Client: Which surface does this antibody Fv cover on its target, a bacterial NlpC/P60 domain-containing protein?

The target sequence is: MIIMGWNARAAGNWARSHAEPGPTNNCATYVRKAIQAGGVIVMNTRNAKDYGPMLEAAGFRRISSTQPARAGDVVVIQPYAGGHAAGHMAIYDGQDWYSDFKQRDFWGGPGYRSSRPAYQMYRKN

The starting Fv is: VH: QVQLVQSGAEVKKPGASVKVSCKASGYTFTNYEMHWVRQAPGQGLEWVGWINFKNGRTFYAQKFRGRVTMTRDTSISTAYMELSRLRSDDTAVYYCARSDGRTSGDAFAYWGRGTLVTVSS VL: QAVLTQPPSVSGAPGQRVTISCTGSSSNIGAGSAVHWYQQLPGTAPKLLIYGNNKRPSGVPDRFSGSKSGTSASLAITGLQAEDEADYYCQSEDEFSQEDVFGGGTQLTVL

Consultant: It covers mainly the loop around target Arg104 and the helix bearing Pro110 and Arg113. Binder residues are marked VH or VL, and numbering is sequential along each chain. All structures and binding effects here are model predictions, with no measurement behind them.

Client: Calling the best design so far the parent, what does the first round, VH Phe59Ile + VL Glu93Asp, do?

Consultant: VH Phe59 rests against target Arg104, while VL Glu93 forms salt bridges with Arg104 and Arg113 and touches Pro110. Predicted affinity falls sharply. No reliable bound structure emerges, and the blame cannot be divided between the swaps.

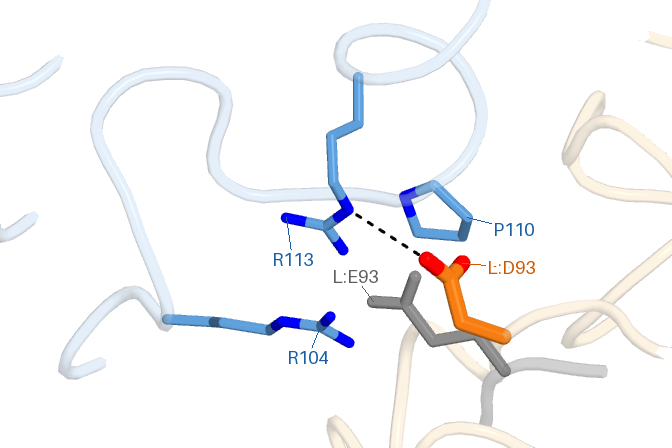
VL Glu93Asp, with the old side chain gray, the new one orange, and target Arg104, Pro110 and Arg113 blue. In every panel, a dashed line is a polar contact in that particular model; the text counts only contacts that most of the models share.

Client: What about VL Glu95Asp?

Consultant: VL Glu95, in CDR-L3, lies against target Pro110. Computed binding goes down steeply, leaving the binder's placement uncertain. Aspartate may offer the proline less hydrocarbon while holding its charge too near the backbone.

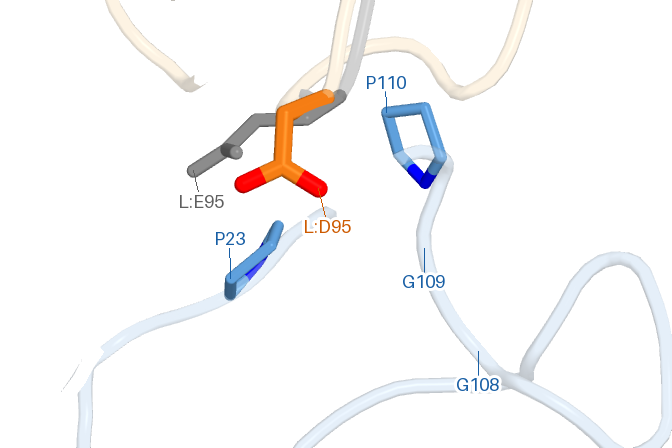
VL Glu95Asp beside target Pro23, Gly108, Gly109 and Pro110.

Client: And its neighbour, VL Phe96Thr?

Consultant: The ring covers target Pro21 and Gly22. The swap is predicted to be very damaging. There is no dependable structure to inspect, but a small polar side chain probably cannot replace that broad nonpolar contact.

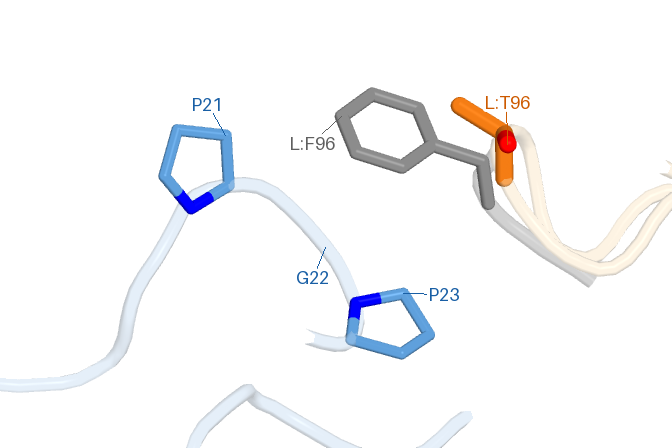
VL Phe96Thr near target Pro21, Gly22 and Pro23.

Client: How does VL Glu93Tyr fare?

Consultant: This replaces the glutamate that pairs with target Arg104 and Arg113. Predicted affinity decreases greatly, and the new contacts are unresolved. The charge is gone, but the trouble may simply be a bulky ring in a tight space.

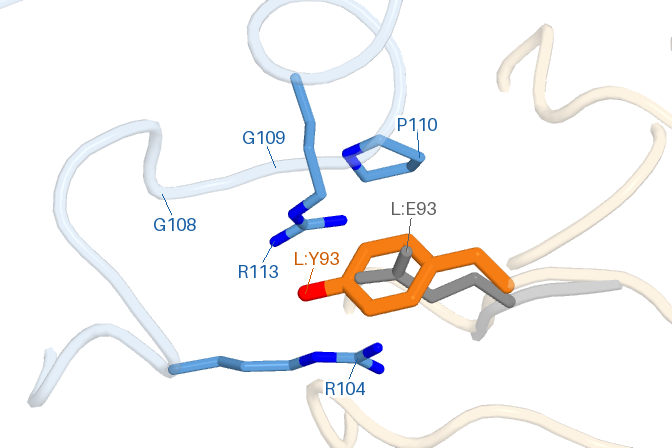
VL Glu93Tyr overlaid on the parent's pose, with target Arg104, Pro110 and Arg113.

Client: What happens with VH Arg57Ser + VL Glu93Met?

Consultant: VH Arg57, in CDR-H2, leans on target Gln95 and hydrogen-bonds to its backbone, and VL Glu93 again starts beside the arginines and Pro110. Computed binding goes far down, with no trustworthy complex. Lost reach in VH or crowding in VL could be responsible.

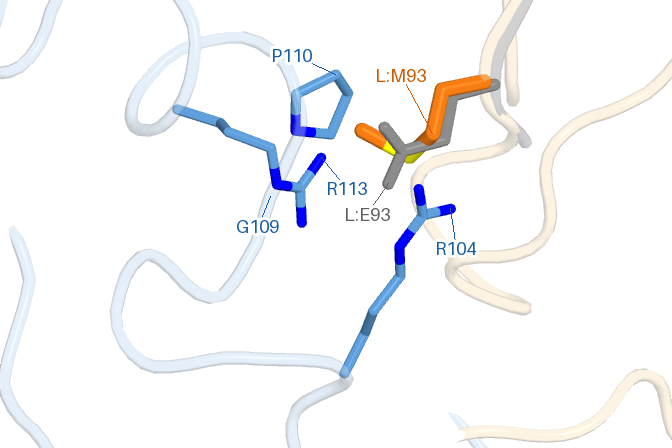
VL Glu93Met overlaid on the parent's pose, with target Arg104, Pro110 and Arg113.

Client: What does VL Gln98Asn do?

Consultant: VL Gln98 nestles against target Phe101, Gln103 and Arg104 and hydrogen-bonds to the backbone of Lys102 and Arg104. Predicted affinity falls heavily, and no clear binding mode remains. Asparagine keeps the amide but is probably too short to reach that backbone.

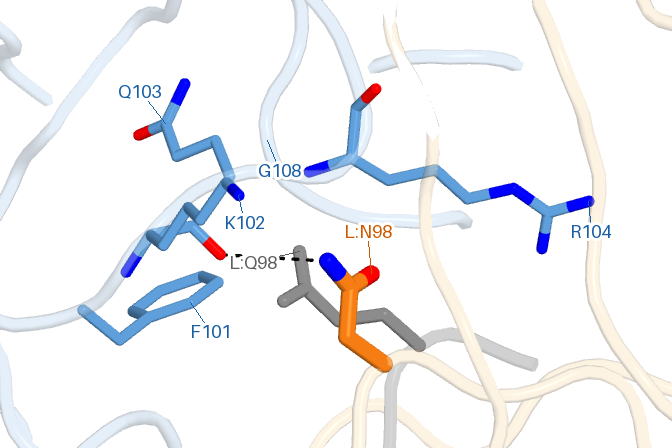
VL Gln98Asn with target Phe101, Lys102, Gln103 and Arg104.

Client: And VL Gln98Asp?

Consultant: The same backbone hydrogen bonds are involved. This too is predicted to be severely damaging, with no settled pose. An acid might seem suited to so basic a loop, but aspartate is short and cannot donate a side-chain hydrogen bond, which likely matters more.

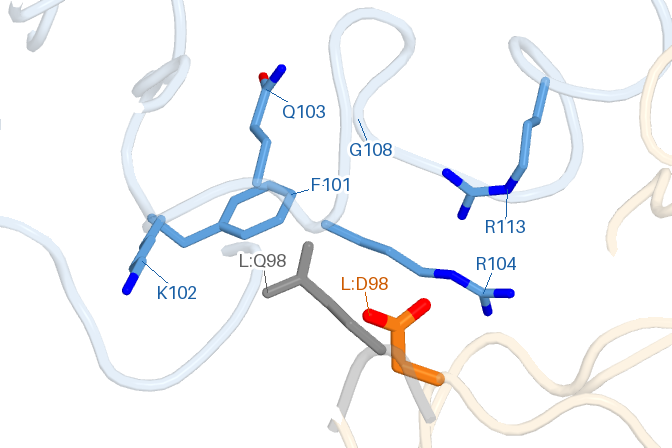
VL Gln98Asp with target Phe101, Lys102, Arg104 and Arg113.

Client: What comes of VH Phe59Met?

Consultant: The CDR-H2 phenylalanine sits against target Arg104. Predicted affinity decreases sharply. The variant cannot be placed reliably, but a flexible chain is presumably a poor substitute for an aromatic face beside an arginine.

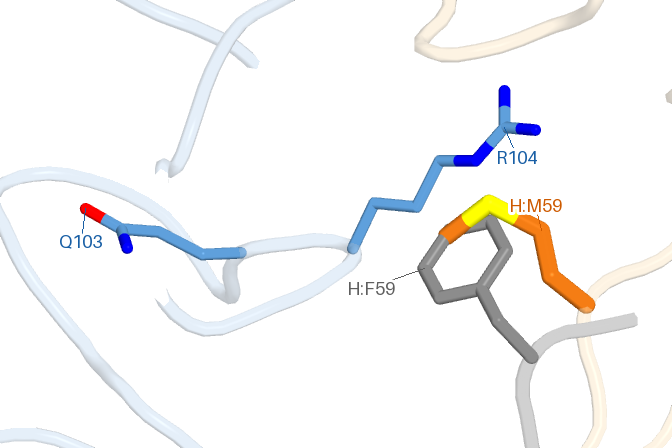
VH Phe59Met next to target Gln103 and Arg104.

Client: How about VH Asn52Asp?

Consultant: VH Asn52, also in CDR-H2, has no lasting contact with the target. The swap is predicted to be tolerated, without gain. Aspartate makes none either, which probably explains the indifference, and the starting design remains the parent.

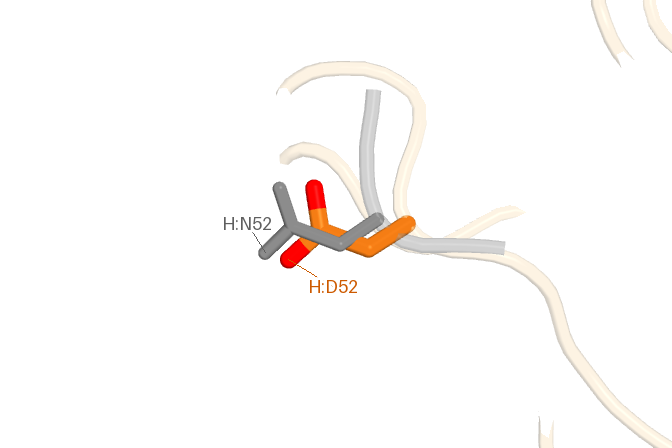
VH Asn52Asp, with no target residue near enough to draw.

Client: And VH Phe59Trp?

Consultant: Again the old ring touches target Arg104. Predicted affinity rises greatly, and this becomes the parent. Tryptophan spans target Lys102, Gln103 and Arg104. VH Arg57 shifts its hydrogen bonding from the backbone of target Gln95 to that of Gln103 and Arg104, and VL Glu93 settles against Arg104. Given the methionine result, a broad aromatic surface seems to suit this loop.

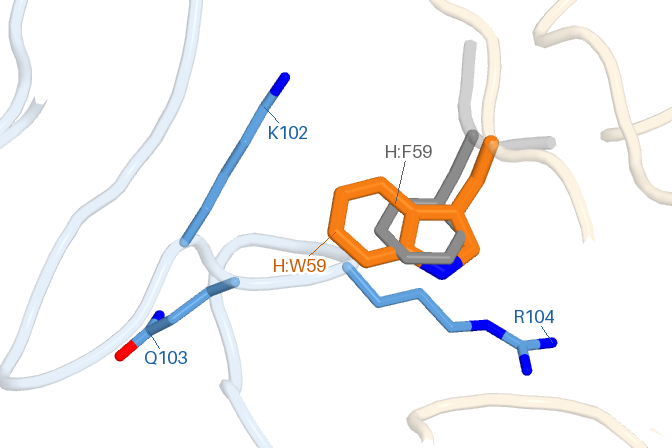
VH Phe59Trp with target Lys102, Gln103 and Arg104.

Client: What does VL Gly32Asp change?

Consultant: This CDR-L1 glycine only grazes target Gly111 and Ser114. Computed binding holds level, so the parent stays. Aspartate touches and hydrogen-bonds to target Tyr80, but the backbone of VL Ala31 loses its own bond to that tyrosine, so the changes may cancel.

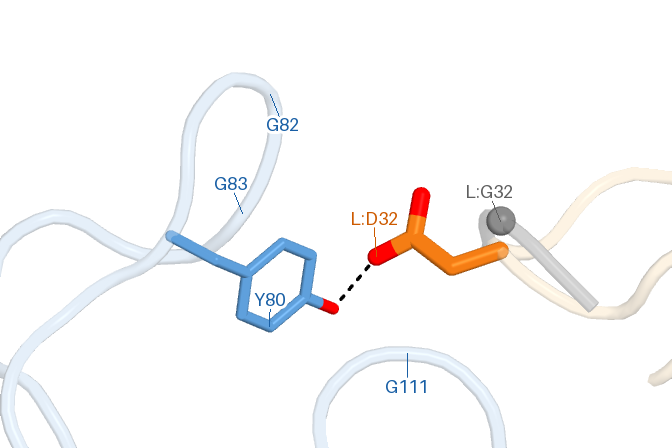
VL Gly32Asp near target Tyr80, Gly82, Gly83 and Gly111.

Client: What about VL Glu95Leu?

Consultant: The glutamate rests on target Pro110. Predicted affinity is about unchanged, and the swap is not kept. Leucine merely brushes target Pro23 and Pro110, and VH Arg57 loses its bonds to the target backbone. The charge therefore looks dispensable, and aspartate's problem, in the earlier parent, may have been its short, polar shape.

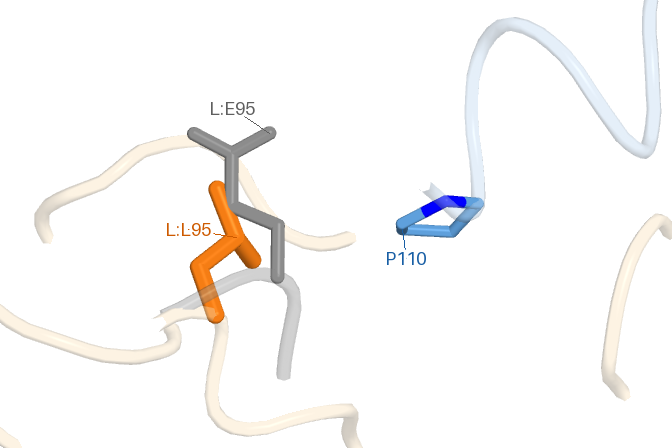
VL Glu95Leu beside target Pro110.

Client: How does VH Arg57Asp fare?

Consultant: In this parent the arginine forms a salt bridge with target Asp96 and bonds to the backbone of Gln103 and Arg104. Predicted affinity decreases. Aspartate hardly reaches target Gln95, and likely lacks both the length and the charge for those contacts.

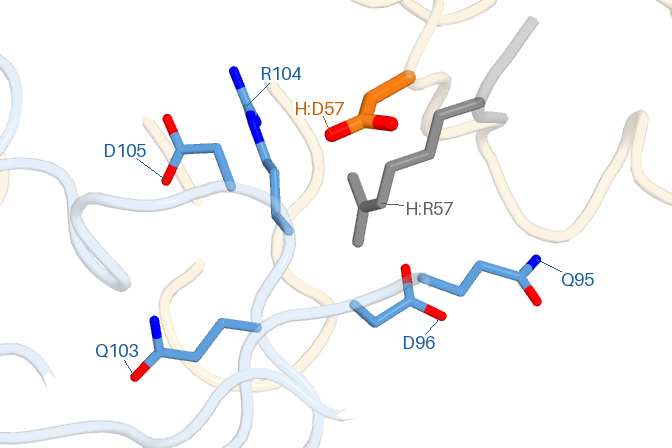
VH Arg57Asp with target Gln95, Asp96, Gln103 and Arg104.

Client: And VH Ala107Gly + VL Ser33Ala?

Consultant: VH Ala107, in CDR-H3, makes no persistent target contact, while VL Ser33 touches target Pro110. Computed binding goes up, and both swaps enter the parent. VL Ala33 still meets Pro110, and VH Gly107 stays off the target. A methyl may suit proline better than a hydroxyl does, or glycine may relax its loop, but neither swap is isolated.

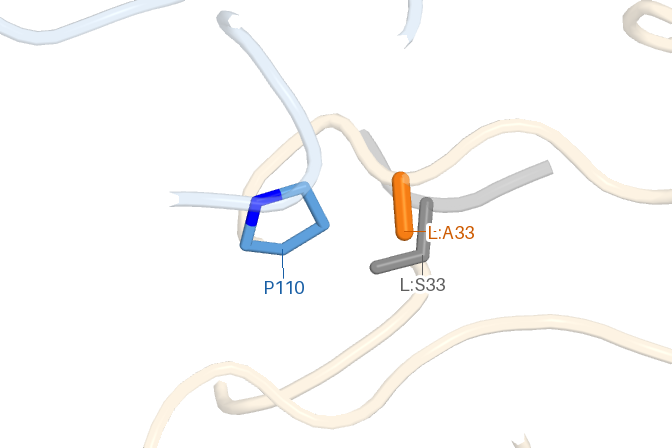
VL Ser33Ala beside target Pro110.

Client: What happens with VL Glu93Ala?

Consultant: The glutamate still bridges to target Arg104 and Arg113 and touches Pro110. The swap is predicted to be advantageous and is carried forward. Alanine keeps only the proline contact, so the contacts alone do not explain the gain. Perhaps the salt bridges never repay the cost of burying a charge, and a small residue fits where tyrosine does not.

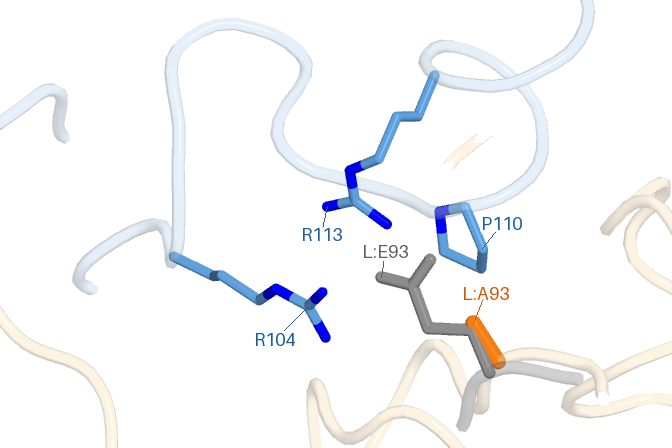
VL Glu93Ala with target Arg104, Pro110 and Arg113.

Client: What does VH Arg57Asp do in this parent?

Consultant: Here the arginine pairs with target Asp96 while lying near the positive Lys102. Predicted affinity falls steeply. Aspartate puts a negative charge beside Asp96, and VH Trp59 loses touch with target Gln103. Turning attraction into repulsion is the likely cost.

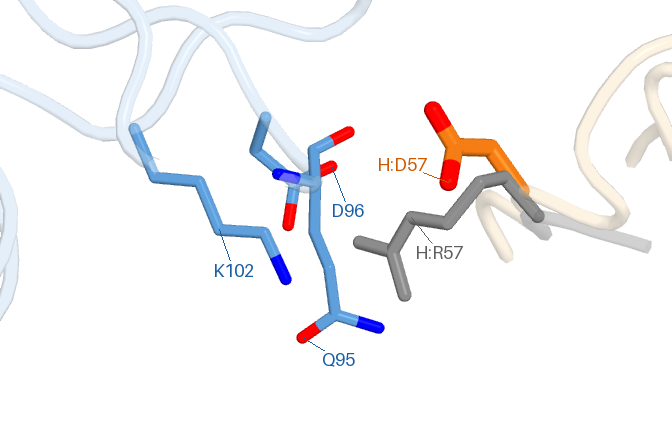
VH Arg57Asp with target Gln95, Asp96 and Lys102.

Client: And VL Asp94Trp?

Consultant: VL Asp94 has only glancing contact with target Pro110. Computed binding goes down a long way, so the parent stands. Tryptophan is just as marginal there, and VH Arg57 gains a hydrogen bond to target Gln95. Those contacts do not account for the loss, though the aspartate may help shape CDR-L3.

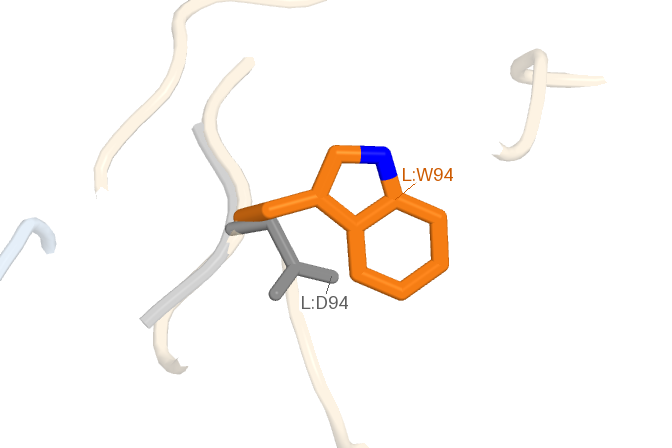
VL Asp94Trp, with no target residue close enough to show.

Client: Which design comes out best overall?

Consultant: The one carrying VH Phe59Trp + VH Ala107Gly + VL Ser33Ala + VL Glu93Ala. Its predicted binding is far better than the starting design's, and its interface is modelled with confidence.

Its sequence is: VH: QVQLVQSGAEVKKPGASVKVSCKASGYTFTNYEMHWVRQAPGQGLEWVGWINFKNGRTWYAQKFRGRVTMTRDTSISTAYMELSRLRSDDTAVYYCARSDGRTSGDGFAYWGRGTLVTVSS VL: QAVLTQPPSVSGAPGQRVTISCTGSSSNIGAGAAVHWYQQLPGTAPKLLIYGNNKRPSGVPDRFSGSKSGTSASLAITGLQAEDEADYYCQSADEFSQEDVFGGGTQLTVL

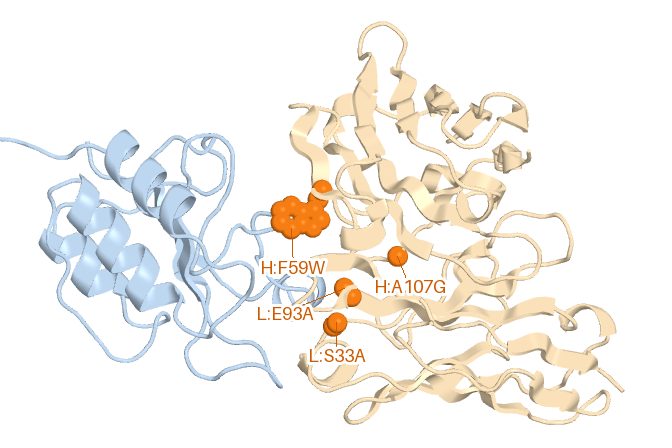
The whole final complex, with the target pale blue, the binder pale orange and side chains that differ from the start as orange spheres.

Client: So what does this target want from a binder?

Consultant: The predictions favor surrounding target Arg104 with aromatic rings, from VH Trp47, Trp50 and Trp59, alongside a salt bridge from VL Asp100. They favor glutamine at VL 98 to reach that loop's backbone, and a long, positive side chain at VH 57 facing target Asp96. Against target Pro110 they prefer a small nonpolar residue at VL 93, and possibly at VL 33, where alanine is supported only together with VH Gly107.

They argue against methionine at VH 59, an acid at VH 57, a bulky ring at VL 93 or 94, aspartate at VL 95 and shorter side chains at VL 98. They also favor phenylalanine over threonine at VL 96, although that ring is not a steady contact in the final complex.